# A minibinder meets a formyl transferase domain

Picture a patch of protein where a helical face, bearing an aspartate, an alanine, a methionine, a histidine and two threonines, lies beside an aromatic loop and an arginine. This is the surface our 83-residue binder covers on its target, a formyl transferase C-terminal domain-containing protein from Aphanomyces astaci.

Here is the target: MNMQMWRAVGETVGVMCAFASKSVMLIEMHVPSVADVAAMETHMATWTSPPRLDQVDAGSFFYDRFYNALWVRTADTKWVVVTKVQPAGRKVFTPADFANQNKLHPRTQYEFDAVLKE

And here is the starting binder: MSEDERKRRELRAAVRKAAEKIKGEGLSPVEKLKAVKRIVKEDFKIYGSYESVALQMAALGAVSPEDAAELFRVVEELEAEDA

Modelled complex:
Amino acid sequence: MNMQMWRAVGETVGVMCAFASKSVMLIEMHVPSVADVAAMETHMATWTSPPRLDQVDAGSFFYDRFYNALWVRTADTKWVVVTKVQPAGRKVFTPADFANQNKLHPRTQYEFDAVLKE
Amino acid sequence: MSEDERKRRELRAAVRKAAEKIKGEGLSPVEKLKAVKRIVKEDFKIYGSYESVALQMAALGAVSPEDAAELFRVVEELEAEDA
């Protein structure tokens, strides 16, 4: 599902999406520097199953356990780094908390979904 | 600012200083990574995995993109050697 808010990262706080059929708010994020993107994409290219970066859809994300961050793909083929999330009805989670709760593995592609209005 | 963002910035600053200390010593990429990780731990008391230190070295331009890719291919083996 296309994440309509990804282009406005940095101007939009509290982006609502879903994961595993549960609502999640992306609470805190920033745009990574050009140097950080280059380093991370070089790292991704060395993985056993490298993502094809021109085919990674907006809202796809990867868990970075060393910096406790979610690297989320934007609609303009860039990245946003999410550092705090809040699953519905829960306290604010770090990415490590979120990864533990959802059994996320590093170097594995996951997807945020659009939230259905109720 | 989150605690994790502060730790990341501290690691980057320590890696920058460590890489400067060994600049011009003619070390291979793996030798540089090992030296930087050791200096960061010993001089700055900051723990960083080989992967995290290599990412910082790449972001700082302390290694070329080609050398960074070489390091990323071996970080898991290096972690196992230290275990």
């Amino acid at each position: 599902m296309n994440m309509q808010m990804w282009r406005a990262v940095g101007e939009t706080v509290g982006v609502m999406c879903a994961f595993a059929s549960k609502s999640v708010m992306l609470i805190e994020m920033h745009v990574p520097s050009v140097a950080d993107v280059a380093a991370m994409e070089t790292h991704m290219a060395t993985w056993t199953s490298p993502p094809r970066l021109d085919q990674v859809d907006a809202g796809s994300f990867f868990y970075d356990r060393f910096y406790n961050a979610l690297w989320v793909r934007t609609a303009d083929t860039k990245w946003v780094v999410v550092t705090k999330v809040q699953p519905a009805g829960r306290k604010v989670f770090t990415p490590a908390d979120f990864a533990n709760q959802n059994k996320l593995h590093p170097r594995t592609q996951y997807e945020f979904d659009a939230v259905l209005k109720e | 600012m989150s605690e994790d963002e502060r730790k990341r910035r501290e690691l980057r600053a320590a890696v920058r200083k460590a890489a400067e200390k060994i600049k011009g010593e003619g070390l291979s990429p793996v030798e540089k990574l090992k030296a930087v990780k050791r200096i960061v731990k010993e001089d700055f008391k900051i723990y960083g995995s080989y992967e995290s230190v290599a990412l910082q070295m790449a972001a700082l331009g302390a290694v070329s993109p080609e050398d960074a890719a070489e390091l990323f291919r071996v970080v898991e083996e290096l972690e196992a050697e230290d275990a």

Every structure and binding outcome here is computed, and none is measured. Each variant is built on the best design so far, the parent, and all changes are to the binder.

## 1. R8K and L55I

R8, in helix 1, forms a salt bridge with target D36 and leans on Y67. L55, in helix 3, nestles among target A39, M40, H43 and Y67. This variant is predicted to be a far weaker binder than the parent. No reliable pose emerges. Lysine's shorter reach or isoleucine's branching near the backbone could be responsible.

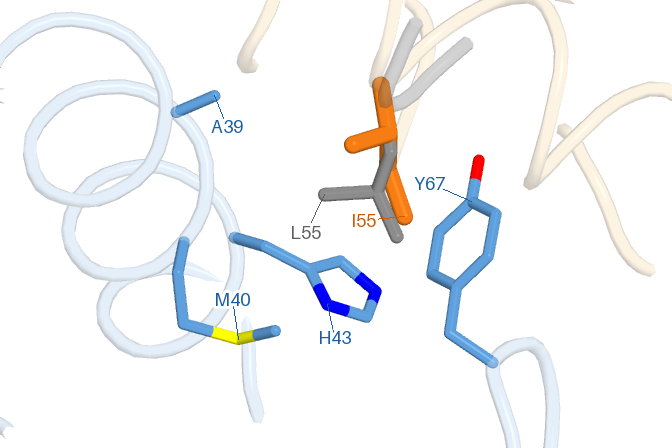
L55I beside target A39, M40, H43 and Y67, with the old side chain gray, the new one orange and target residues blue. Here and below, any dashes link polar atoms that lie close in one sampled model; the text counts only contacts that most of the models share.

## 2. E5Y and S52T

E5 grazes target H30, while S52 rests against target Y67 and makes a backbone hydrogen bond to it. With these changes, binding is expected to decrease. The binder's placement becomes uncertain; perhaps threonine's extra methyl crowds the aromatic loop, though E5Y may contribute.

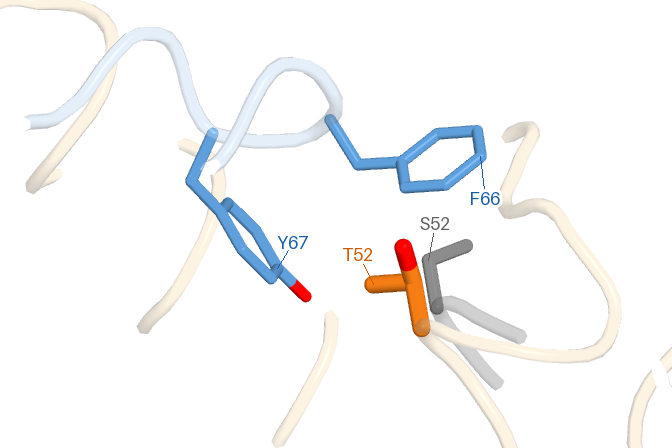
S52T beside target F66 and Y67.

## 3. L55F and Q56E

L55 touches target A39, M40, H43 and Y67, and its neighbor Q56 both packs against and hydrogen-bonds to that tyrosine. Carrying these changes, the binder is predicted to attach far more firmly, and this becomes the parent. F55 contacts target A39, M40 and Y67, and E56 keeps the hydrogen bond. A broad ring plausibly fills this hydrophobic patch better, but we cannot separate the two changes.

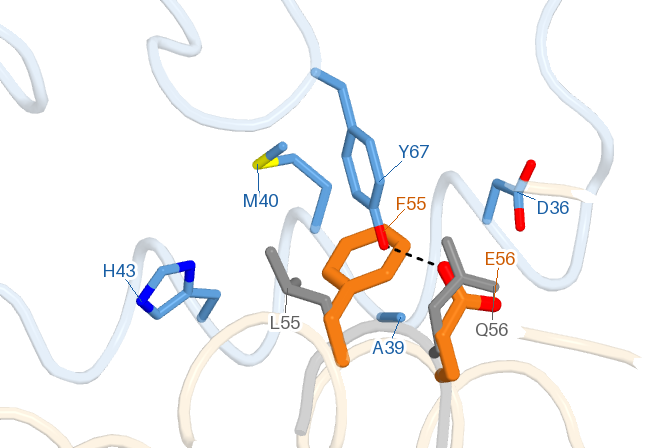
L55F and Q56E with target D36, A39, M40, H43 and Y67.

## 4. A69K and F72Y

In helix 4, A69 brushes target T42 and T46, and F72 lies across target T42, H43 and T46. Think of this pair as a large predicted downgrade. K69 now presses on both threonines and Y72 keeps the same partners, so the contacts alone don't explain it. Burying polar groups may be the cost.

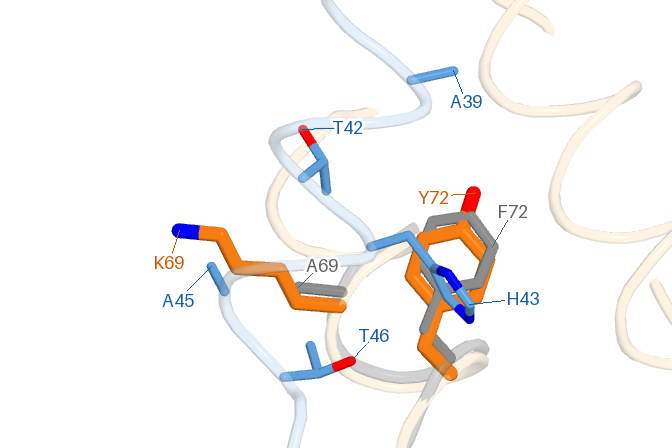
F72Y and A69K facing target T42, H43 and T46.

## 5. F55D and D82E

F55 sits against target A39, M40 and Y67, while D82, in the tail, has no lasting contact. The changes sharply weaken predicted binding. No dependable pose remains, probably because a small, charged aspartate cannot replace a ring on a hydrophobic patch.

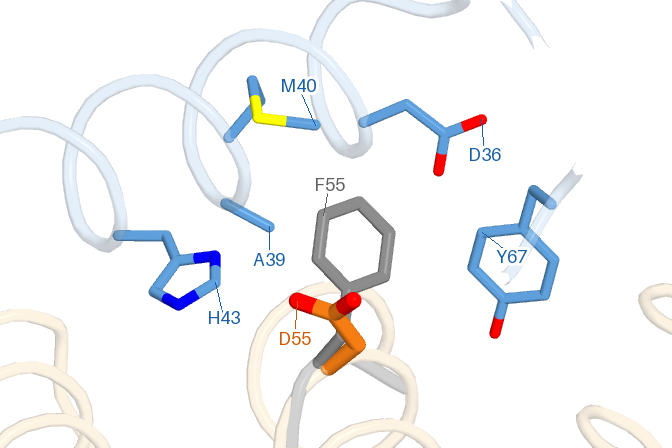
F55D laid onto the parent's pose, near target A39, M40 and Y67.

## 6. E51D, F55D and R73H

E51 touches target H43 and pairs with R107's charge, F55 covers target A39, M40 and Y67, and R73 rests on target T46. Taken together, the changes appear to strongly disfavor computed binding. The complex is unresolved. F55D is again a suspect, though the other two may add to the loss.

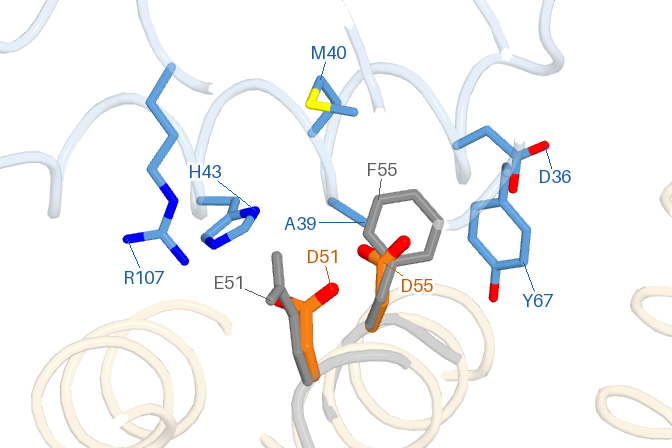
F55D and E51D overlaid on the parent's pose, with target M40, H43, Y67 and R107.

## 7. A68G and F72L

A68 just reaches target T42, and F72 spans target T42, H43 and T46. The variant is modelled as a much weaker binder, without a trustworthy pose. Leucine may cover too little surface, and glycine may loosen helix 4.

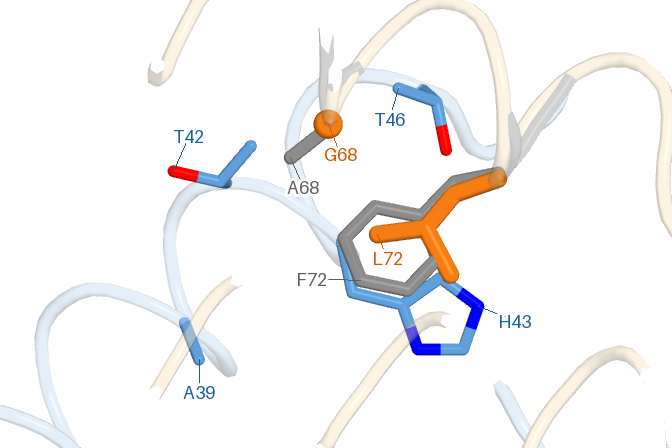
F72L and A68G placed on the parent's pose, by target T42, H43 and T46.

## 8. R12F, E51Q and A69L

R12 and E51 form salt bridges with target D36 and R107, respectively. E51 also meets target H43, and A69 skims target T42 and T46. Here binding is expected to fall. F12 loses contact, L69 settles on target T42, and Q51 touches target H43 and F66 while hydrogen-bonding to R107. Losing both salt bridges likely outweighs the added packing.

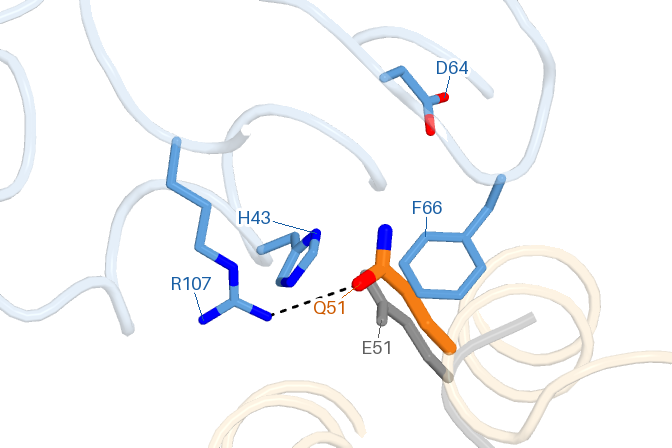
E51Q among target H43, D64, F66 and R107.

## 9. S52I and F72H

In this parent S52 only grazes target Y67, while F72 covers target T42, H43 and T46. With both replaced, the binder is predicted to attach much less firmly. I52 meets target F66, and H72 keeps target H43 and T46 but loses T42. A smaller, more polar ring may fit poorly, as may extra bulk at 52.

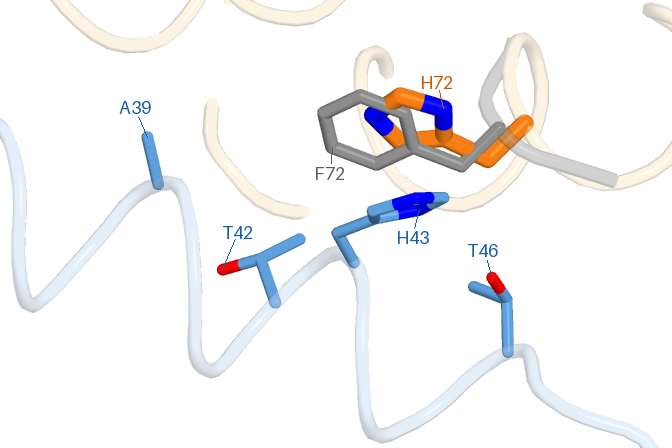
F72H beside target A39, T42, H43 and T46.

## 10. F72E and R73A

F72 lies on target T42, H43 and T46, and R73 shares that last threonine. The prediction makes this a major downgrade. No convincing pose is found, presumably because helix 4 gives up packing surface and puts a charge where its ring sat.

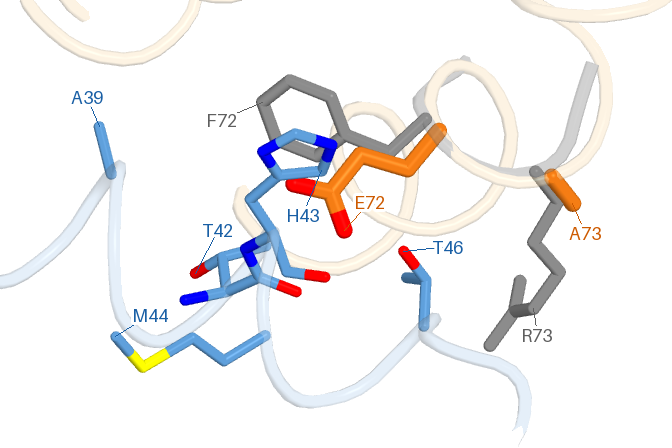
F72E and R73A superimposed on the parent's pose, near target T42, H43 and T46.

## 11. I22V and E25S

Neither I22, in helix 1, nor E25, in the following loop, steadily touches the target. The changes improve predicted binding, and we have a new parent. V22 and S25 also stay off the interface, so contacts offer no explanation; an effect on the binder's own fold is possible.

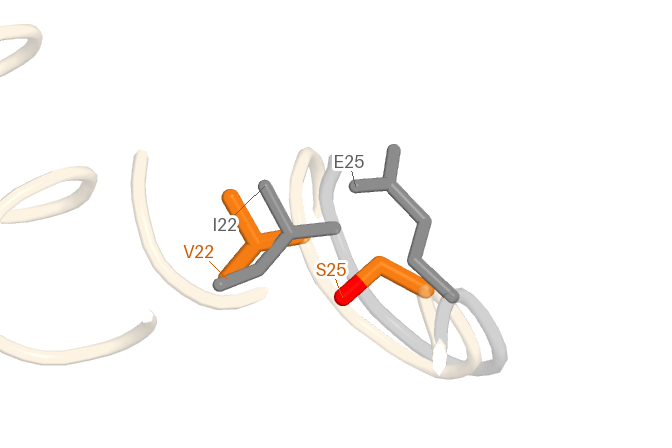
I22V and E25S, with no target residue close enough to draw.

## 12. R8K and A59T

R8 bridges to target D36 and rests on Y67, while A59 lightly touches target A35, D36 and A39. As a pair, these appear to disfavor modelled binding heavily. K8 keeps both contacts and T59 presses on target A35, but S52 loses its backbone bond to target Y67, and A58 leaves target A39. Threonine may be nudging helix 3 away, though lysine could share the blame.

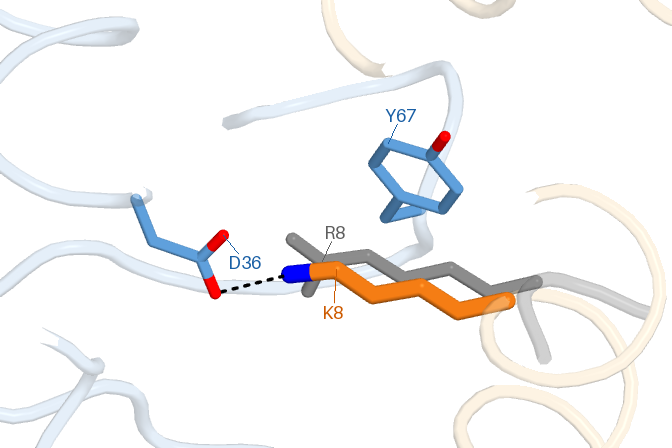
R8K with target D36 and Y67.

## 13. K45G and L71V

K45, in a loop, and L71, in helix 4, have no regular target partners. The variant is predicted to be about as effective a binder, so the parent stays. Neither replacement gains a contact, which may be why.

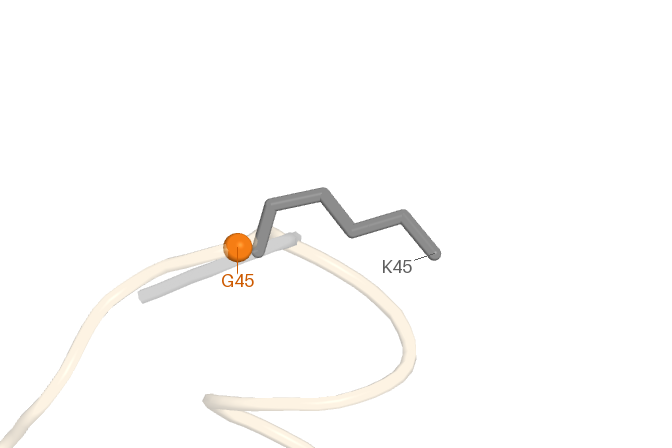
K45G, with no target residue in range.

## 14. R16K, E79D and D82E

R16 in helix 1, E79 in helix 4 and D82 in the tail all lack stable target contacts. Binding is expected to stay roughly level, and the parent stands. Each change keeps its charge and remains off the interface, which probably explains the tolerance.

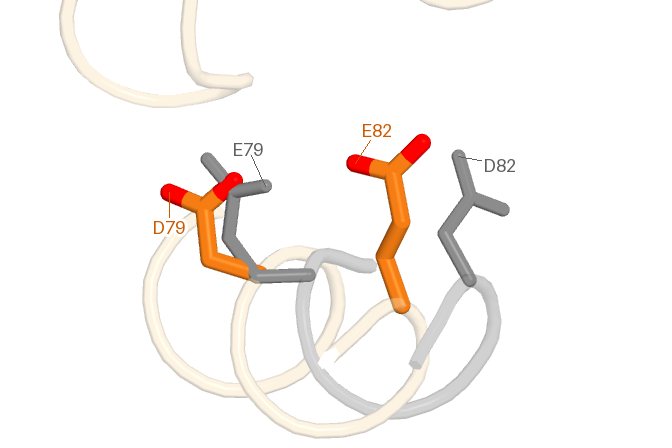
E79D and D82E, with no target residue near enough to show.

## 15. G48S and L71V

Neither G48, in a loop, nor L71 holds on to the target. Carrying these changes, the binder is predicted to attach about as firmly, and we keep the parent. The new residues make no steady contact. Elsewhere, E51 approaches the like-charged target D64 and D4 stops packing against target N68, apparently at little net cost.

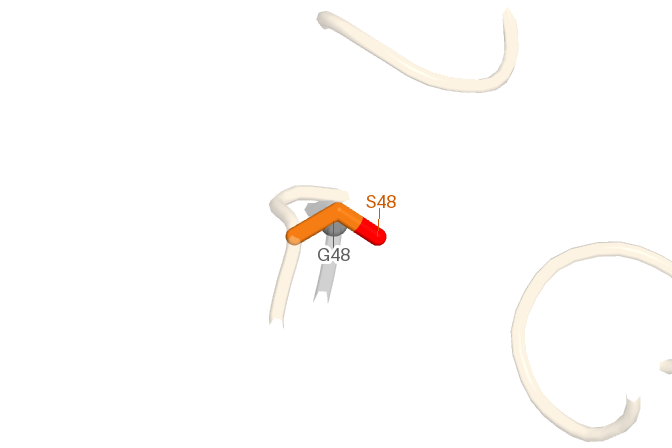
G48S, with no target residue in view.

## 16. K45G, E79D and D82E

K45, E79 and D82 have no persistent contact with the target. Think of this combination as roughly neutral for predicted binding; the parent remains. The replacements find no partners either, so the interface probably feels little difference.

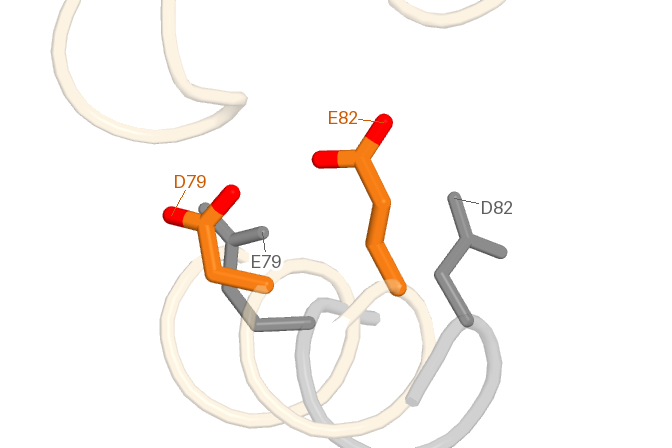
E79D and D82E, too far from target residues for any to be drawn.

## 17. R12I and R73S

R12 makes a salt bridge with target D36, and R73 lies against target T46. The changes weaken computed binding. I12 loses contact, S73 scarcely reaches target T46, and A58 slips off target A39. Arginine's charge at 12 and its length at 73 may both matter.

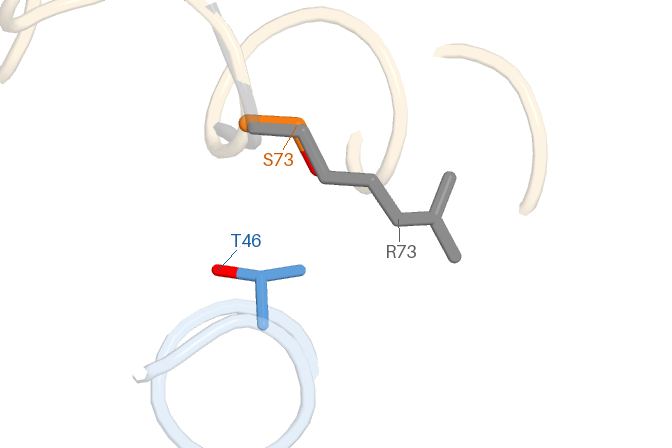
R73S beside target T46.

## 18. E51L and F72Y

E51 hydrogen-bonds to target H43, touches H43 and F66, and pairs with R107. F72 covers target T42, H43 and T46. Together, the changes appear strongly unfavorable in the prediction. No clear pose emerges. Leucine cannot make glutamate's polar bonds, and tyrosine's hydroxyl is a suspect, as in variant 4.

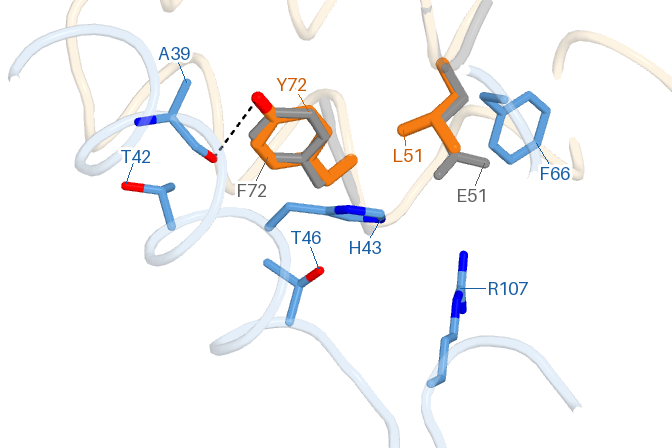
F72Y and E51L with target T42, H43, T46, F66 and R107.

## 19. K45G, L71V and E79D

K45, L71 and E79 all lack steady target partners. This variant is predicted to be a stronger binder, and it replaces the parent. G45 and V71 stay off the interface, and D79 merely brushes target F66. That hardly explains the gain, particularly as each change also occurs in neutral variants. The combination may subtly adjust the fold.

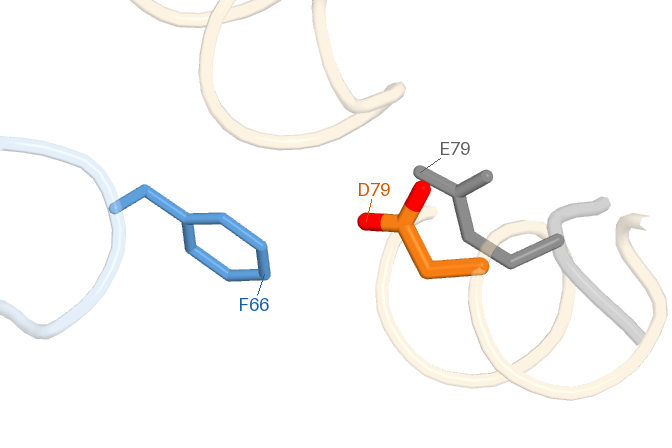
E79D near target F66.

## What this target wants

Variant 19 is the best design, with far better predicted binding than the start and a confidently modelled interface. It carries I22V, E25S, K45G, L55F, Q56E, L71V and E79D.

Here is its sequence: MSEDERKRRELRAAVRKAAEKVKGSGLSPVEKLKAVKRIVKEDFGIYGSYESVAFEMAALGAVSPEDAAEVFRVVEELDAEDA

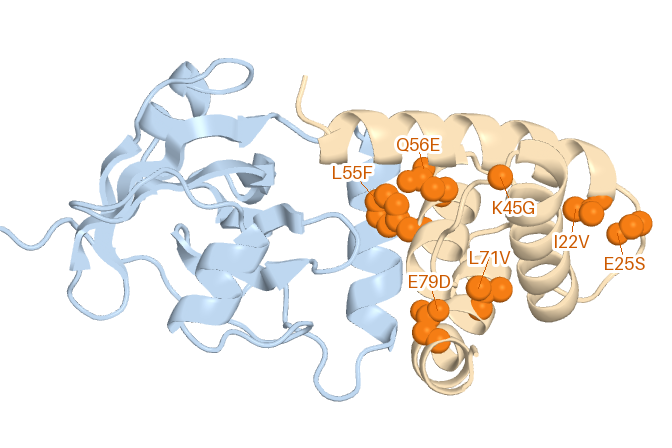
The whole final complex, with the target pale blue, the binder pale orange and side chains that differ from the start as orange spheres.

Since changes always come in groups, our lessons about single positions are inferences. The predictions favor two phenylalanines at the center: F55 against target D36, A39, M40 and Y67, and F72 across target T42, H43 and T46. They favor small residues at binder positions 52 and 59, and E56 as a hydrogen-bond partner for target Y67.

Around that center, they favor complementary charges, with R8 and R12 meeting target D36, and E51 and E76 meeting target R107. The long R73 adds packing on target T46. Changes away from the interface can help too, for reasons the contacts don't reveal.

The predictions argue against aspartate at binder position 55, smaller or more polar side chains at 72, branching near the backbone at 52, 55 or 59, and giving up the salt bridges at 12 and 51.